# A minibinder against a DUF4329 protein

The starting design is a 66-residue minibinder that lays its first strand alongside a strand of its target, a DUF4329 domain-containing protein from the Pseudomonas syringae group.

Target: MHPRKRIEKRSVDHHPGMPAFSVPFDHPDDAARYAHERIGNRRDREYGGFILVRKDGKYVATEPMNGSRFSFDPNEVFPRNDEEGYVLYPQGYDDYAIYHSHPSLQAGLEEWPEREKVTYPNSFSAGDIYAAIDDQEVCPATYLSGPDGSLIKYTLSRSAAEDTLFARSRTARHAAPE

Starting binder: QEVYVSVDQLNKITEKEMKSGDEMTIEVEADGDKLLLKITILRKGKSPEDAETPYRTIELKEKADQ

This is the structural model for those sequences.
């Protein structure tokens, strides 16, 4: 996954293009487990969505949306008004996290660009981590549903000092392990 | 030479500690001018109260120009 283009939000009470949501949960990890279980054994492509936080502090997952064999675009989850440049969100919901799944290696490995072939299917890719860092102001967490049934959460502090140091360290260098 | 948090370091921890069906939480927090890494693993079939924390806090030295 690559850093997403930020689109201005507009809240609406109802829209027929909104994704279906889970029941509300007290903890965001439970919403992510719901999404992970809904993805299940579908490992032919990436799937993804959002974990949203409500005004009452409860969390929902959007039902998994189809991605491509090697990518998921979070900007496709919610309806958009392309003429006016807004993405439409349900009233009273905000972002907490993006979640996505990885396919099995056999489902898509030979079609991937060479730089992405070093991605472990049950671990975050470099692109996933860079996208999480880039989006940390609105999504403090990201989740990965692995084809082996694992679920991994990556969380960043919103501290200005930590955010700055972590982002520079990861984006300013091609960090090869030595 | 100073240590960076890298995708390769995170992936090595994942490979070492995870078994199929496990859940992992990776948290990165600031503590002054340092980064702390906390890893929590919930083994498949266990209750959240039984989660393991093999990497509770790792002091990482990070600077903007490192």
């Amino acid at each position: 996954m690559h850093p997403r283009k930020r689109i201005e939000k507009r809240s609406v009470d109802h829209h027929p293009g909104m994704p279906a949501f889970s029941v509300p949960f007290d903890h965001p990890d439970d919403a992510a487990r719901y999404a992970h279980e809904r993805i299940g054994n579908r490992r032919d492509r990436e799937y993804g969505g959002f974990i949203l936080v409500r005004k009452d502090g409860k969390y929902v997952a959007t039902e998994p949306m189809n991605g491509s064999r090697f990518s998921f675009d979070p900007n496709e989850v919610f309806p958009r008004n392309d003429e006016e440049g807004y993405v439409l969100y349900p009233q009273g919901y905000d972002d907490y996290a993006i979640y996505h799944s990885h396919p099995s290696l056999q489902a898509g490995l030979e079609e991937w660009p060479e730089r992405e072939k070093v991605t472990y299917p049950n671990s975050f890719s470099a692109g996933d981590i860079y996208a999480a860092i880039d989006d940390q102001e609105v999504c403090p967490a990201t989740y990965l549903s692995g084809p082996d049934g694992s679920l991994i959460k990556y969380t960043l502090s919103r501290s200005a000092a930590e955010d700055t140091l972590f982002a520079r360290s990861r984006t300013a260098r091609h960090a090869a392990p030595e | 030479q100073e240590v960076y948090v890298s995708v390769d370091q995170l992936n090595k921890i994942t490979e070492k500690e995870m078994k199929s069906g496990d859940e992992m939480t990776i948290e990165v927090e600031a503590d002054g001018d340092k980064l702390l890494l906390k890893i929590t693993i919930l083994r498949k079939g266990k209750s959240p109260e039984d989660a393991e924390t093999p990497y509770r806090t790792i002091e990482l030295k990070e600077k903007a120009d490192q």

Binder residues G21, D22, M24, I26 and V28 form backbone hydrogen bonds along the target stretch from D148 to S157. The binder's first helix rests against target Y120, S123, A126 and I129.

All structures and binding effects here are computed rather than measured. Each round mutates the best binder so far, called the running best.

## The paired strand and the helix

Round 1. Binder V28 pairs its backbone with target T155 and S157 and lies against Y154 and L156. Binder A30 grazes target S157 and S159, and binder D33 has no steady contact. Following V28P/A30L/D33W, how does binding compare with the running best?

Result: Predicted binding is worse, with no reliable placement on the target. Proline lacks a backbone NH and may interrupt strand pairing, though its effect is not isolated.

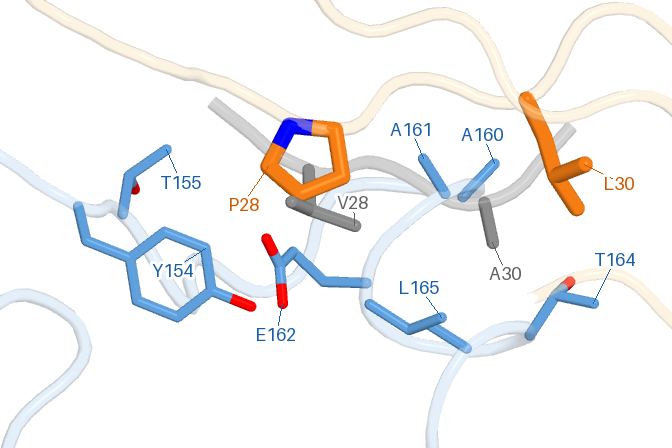
V28P and A30L are shown near target Y154 and T155, with old side chains gray, new ones orange and target residues blue. Each close-up shows one of several predicted models, with close polar atoms joined by dashes; a bond that most other predictions lack is treated as absent in the text.

Round 2. Binder E15, in the helix, has no steady contact, while loop residue M18 brushes target S150 and I152. Is E15D/M18F bad news for binding?

Result: Yes, predicted binding suffers, and the binder's position is uncertain. Aspartate may destabilize the helix, or the rigid phenylalanine may fit poorly.

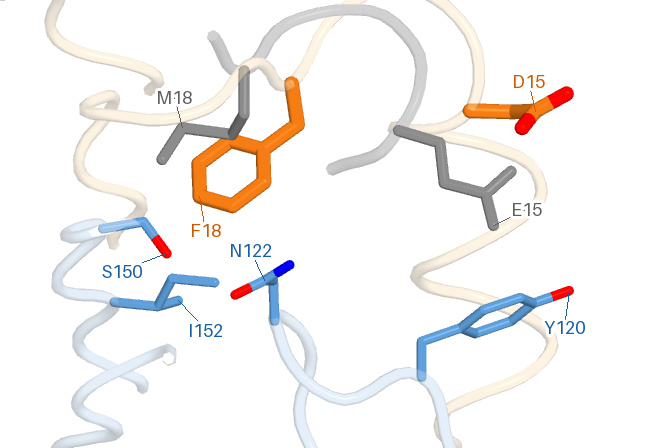
E15D and M18F are shown with target Y120, N122, S150 and I152.

Round 3. In the binder's strand, T25 touches target K153, while I26 meets target I152 and Y154 and pairs with K153 and T155. Binder loop residue E62 has no lasting contact. Does T25E/I26T/E62W weaken or strengthen binding?

Result: It weakens predicted binding, leaving no dependable pose. The smaller, polar threonine may cover the hydrophobic patch less well than isoleucine.

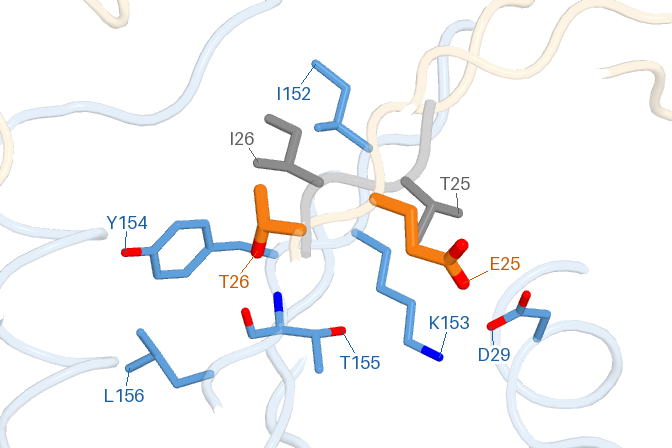
T25E and I26T appear with target I152, K153 and Y154.

Round 4. Binder M24 rests on target I152 and pairs with L151 and K153, while K63, in the binder's tail, has no steady partner. Does M24L/K63P give the target a stronger partner than the running best?

Result: No, a weaker one is predicted, without a clear docking position. Branched leucine may fit less easily than flexible methionine, but the proline could also matter.

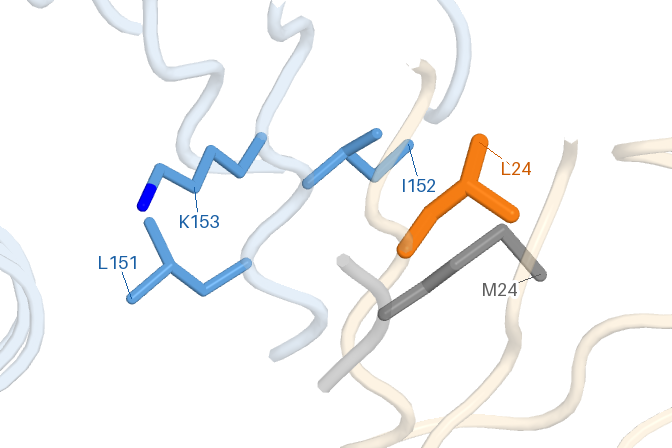
M24L appears with target L151, I152 and K153.

Round 5. Binder V7, in the helix, nestles against target A126 and I129, and binder M24 and K63 sit as before. Does V7L/M24L/K63S make this a weaker binder?

Result: Yes, it is predicted to be weaker, and its placement is unresolved. A second loss involving M24L casts suspicion on that mutation without isolating it.

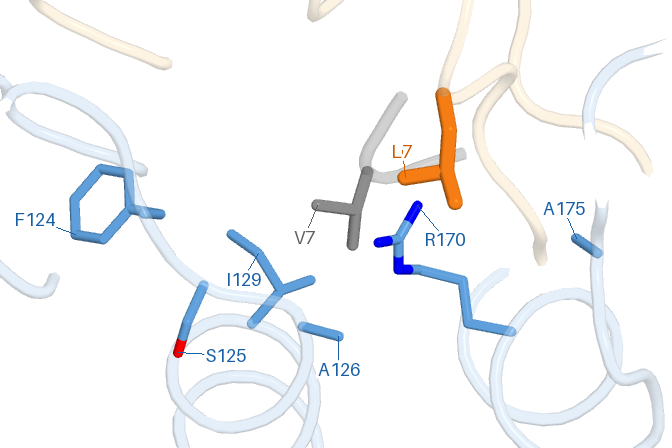
V7L is drawn with target F124, A126 and I129.

## The N-terminal loop and the strand's ends

Round 6. Binder Y4, in the opening loop, skims target S169. Binder E27, in the strand, leans on target T155, while binder E15 has no steady contact. Does Y4K/E15I/E27S hurt binding?

Result: Yes, it hurts predicted binding. No trustworthy pose emerges, so contacts cannot explain why.

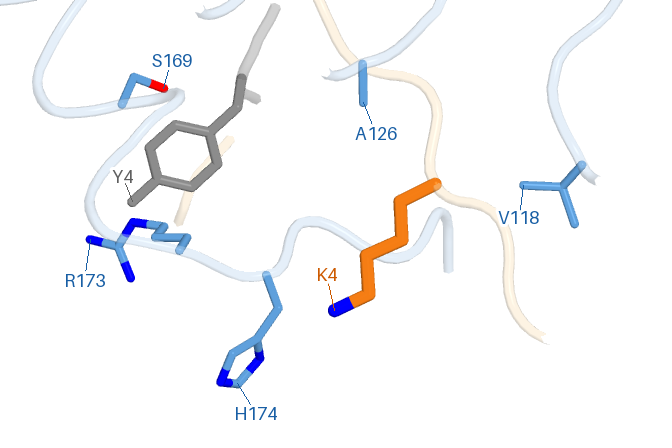
Y4K is drawn with target S169, R173 and H174.

Round 7. Binder loop residue D22 pairs its backbone with target L151. Binder Y4 lies by target S169, and binder V7 against target A126 and I129. Following Y4W/V7L/D22N, how does binding compare with the running best?

Result: It is computed to be worse, with no settled arrangement. Both V7L variants lose, so leucine may crowd the helix contact, although each carries other mutations.

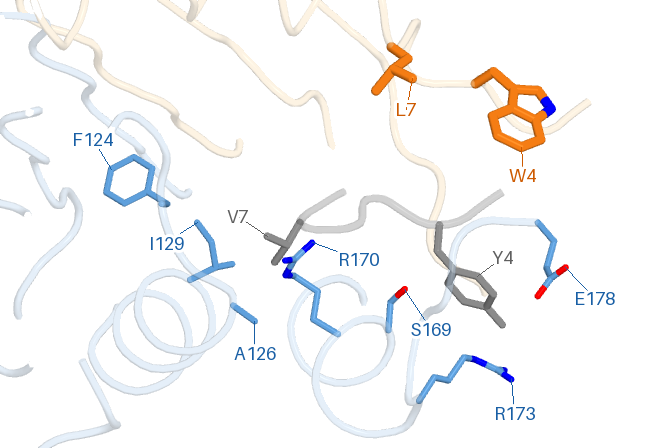
Y4W and V7L are shown with target A126, I129 and S169.

Round 8. The side chain of binder V28 sits against target Y154 and L156, whereas binder E15 and E62 lack steady partners. Is E15Y/V28M/E62K bad news for binding?

Result: Yes, modelled binding suffers and the pose is doubtful. Methionine may be too long for this site.

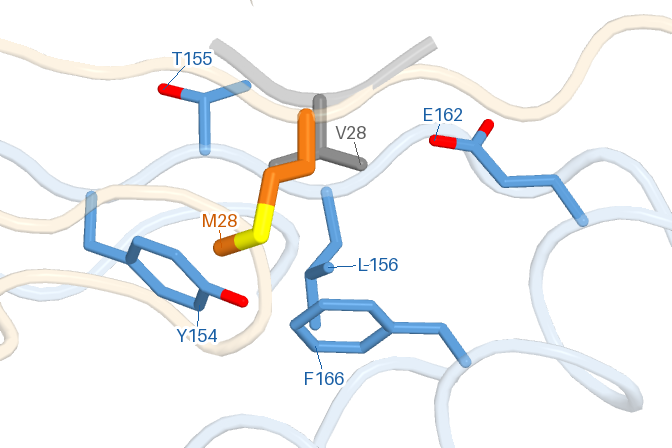
V28M is shown with target Y154, L156 and F166.

Round 9. Binder E23 forms a salt bridge with target R33 and touches L151. Binder L35, in the second strand, has no steady contact, and terminal Q66 grazes target R173. Does E23R/L35M/Q66N weaken or strengthen binding?

Result: It weakens computed binding, with no reliable complex. Reversing the charge plausibly turns attraction to target R33 into repulsion.

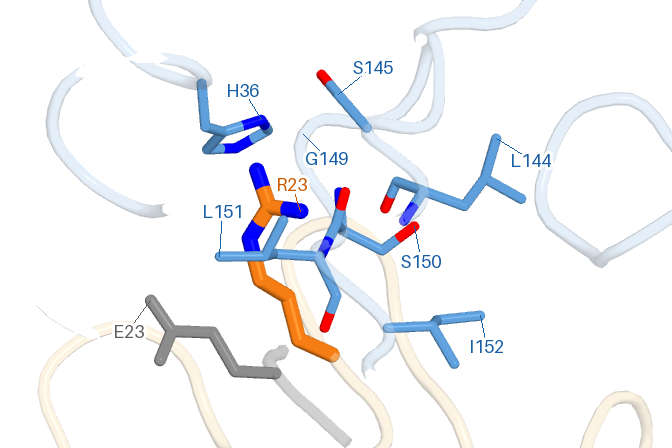
E23R appears with target H36, S150 and L151.

Round 10. Binder D22 bonds to the backbone of target L151, binder E27 touches target T155, and binder L35 has no regular partner. Does D22H/E27Q/L35Q give the target a stronger partner?

Result: No, a weaker one is expected. With the placement uncertain, the contacts offer no explanation, and the starting design remains the running best.

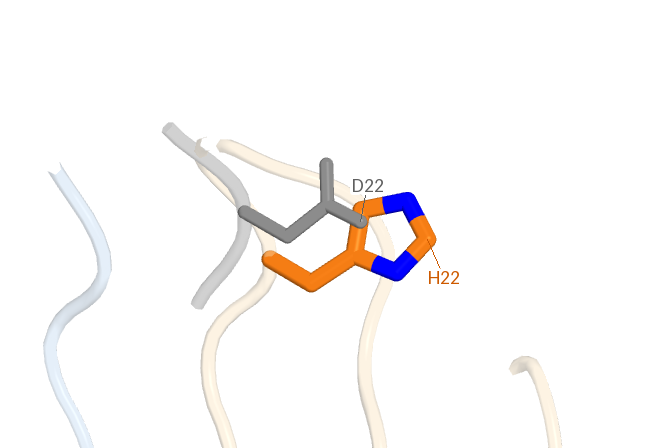
D22H is shown with no target residue close enough to draw.

## The helix end and the loops

Round 11. Neither binder E2, in the opening loop, nor E15, in the helix, touches the target consistently. Does E2K/E15K make this a weaker binder?

Result: No, it is predicted to be stronger and becomes the running best. The pose shifts, and binder K15 and T14 now lie against target Y120. Lysine's long, positively tipped chain may suit that ring, whereas the variants with aspartate, isoleucine or tyrosine here all lose. Binder K2 approaches the like-charged target R168, which looks unhelpful, but the mutations are not tested separately.

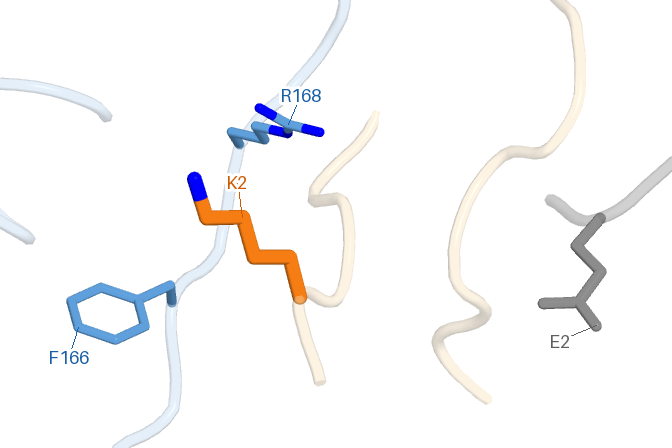
E2K appears with target F166 and R168.

Round 12. Binder D22 still pairs with target L151. Binder E27 now only brushes target T155, and L42, in the binder's second strand, grazes target R33. Does D22Q/E27D/L42A hurt binding?

Result: Yes, predicted binding falls sharply, and no dependable pose remains. Aspartate and alanine are relatively poor strand formers, so the binder's own sheet may suffer.

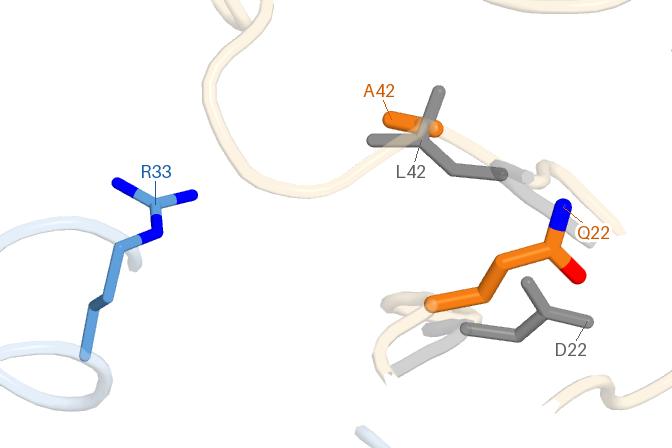
D22Q and L42A are drawn with target R33.

Round 13. In the binder's loops, V3 touches target L165 and pairs with R168, M18 skims target S150 and I152, and S20 hydrogen-bonds to the backbone of target D148. Following V3L/M18K/S20A, how does binding compare with the running best?

Result: Predicted binding is better, and all three mutations carry forward. In a shifted pose, binder K18 forms a salt bridge with target D148, hydrogen-bonds to S150 and lies along N122, S150 and I152. Binder A20 trades its hydrogen bond for packing against target D148. Binder L3 has no steady contact, and T14 loses its packing against target Y120 and its hydrogen bond to S123. The lysine's gains may outweigh these losses.

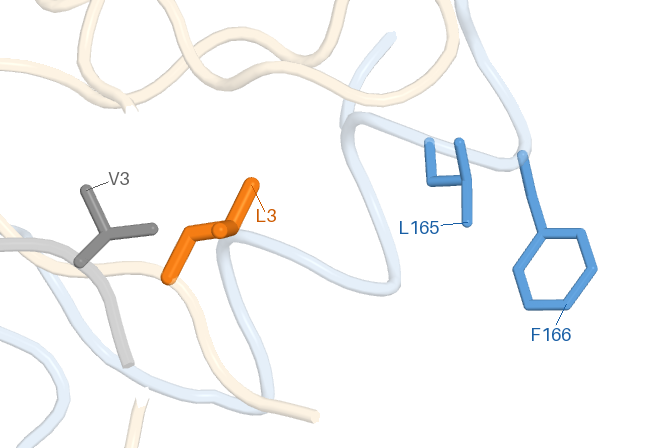
V3L is drawn with target L165 and F166.

## Along the strand edge

Round 14. Binder V28 now rests against target L156, while binder D8, in the helix, and E29, in the strand, lack steady contacts. Is D8E/V28S/E29S bad news for binding?

Result: No, predicted binding rises greatly, making this the running best. The pose shifts, and binder S28 touches and hydrogen-bonds to target Y154, bonds to the backbone of T155, and regains backbone pairing with T155 and S157. Binder S29 grazes target S157, and binder E8 has no steady partner.

Elsewhere, binder V5 gains packing against target I129 and a hydrogen bond from its backbone to target Y130, which binder V7 now touches. Small, polar serine may let the strand settle where proline and methionine would not, though its contribution is not isolated.

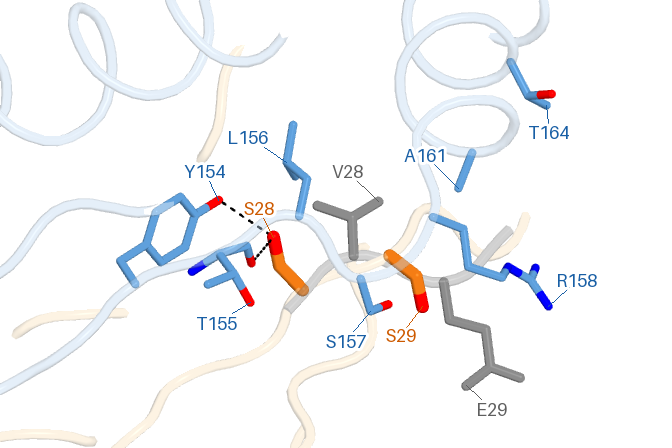
V28S and E29S are shown with target Y154, T155, L156 and S157.

Round 15. Binder E23 keeps its salt bridge with target R33, binder E27 brushes target T155, and binder loop residue L60 rests on target L165. Does E23D/E27P/L60F weaken or strengthen binding?

Result: It greatly weakens predicted binding and leaves the pose unresolved. Proline may distort the strand, aspartate may fall short of target R33, or phenylalanine may crowd target L165.

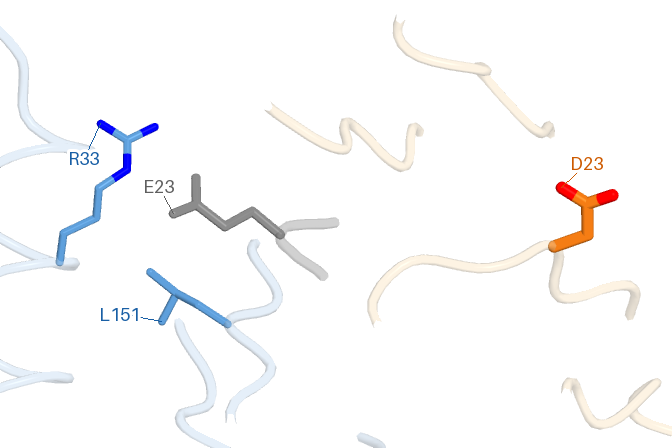
E23D appears with target R33 and L151.

## The whole interface

The overall best comes from round 14 and carries E2K/V3L/D8E/E15K/M18K/S20A/V28S/E29S. It is predicted to bind far better than the start, with a confidently modelled interface.

Final binder: QKLYVSVEQLNKITKKEKKAGDEMTIESSADGDKLLLKITILRKGKSPEDAETPYRTIELKEKADQ

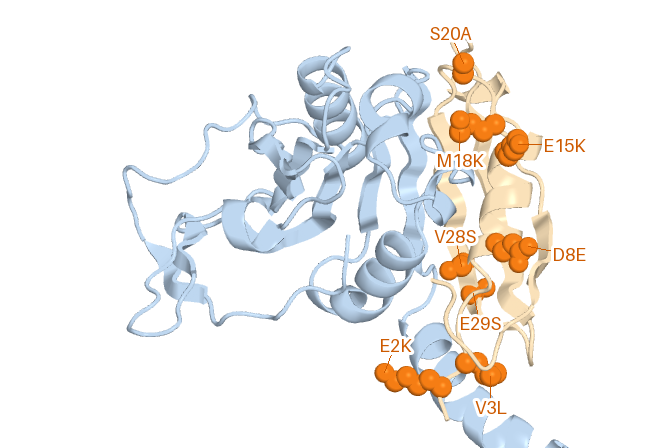
The final complex shows the target in pale blue and the binder in pale orange, with side chains that differ from the start as orange spheres.

The predictions favor unbroken backbone pairing through binder positions 21, 22, 24, 26 and 28. Along it, hydrophobic M24 and I26 cover target I152 and Y154, glutamate at binder position 23 reaches target R33, and small, polar binder S28 adds hydrogen bonds.

They also favor aliphatic side chains at binder positions 5, 7 and 10 around target I129, and lysines at binder positions 15 and 18 facing target Y120 and D148, respectively.

They disfavor variants with proline in the paired strand, leucine at binder position 7 or 24, threonine at 26, methionine at 28, or the tested replacements of binder D22, E23 and E27. Because the mutations come in groups, each preference at a single position remains an inference.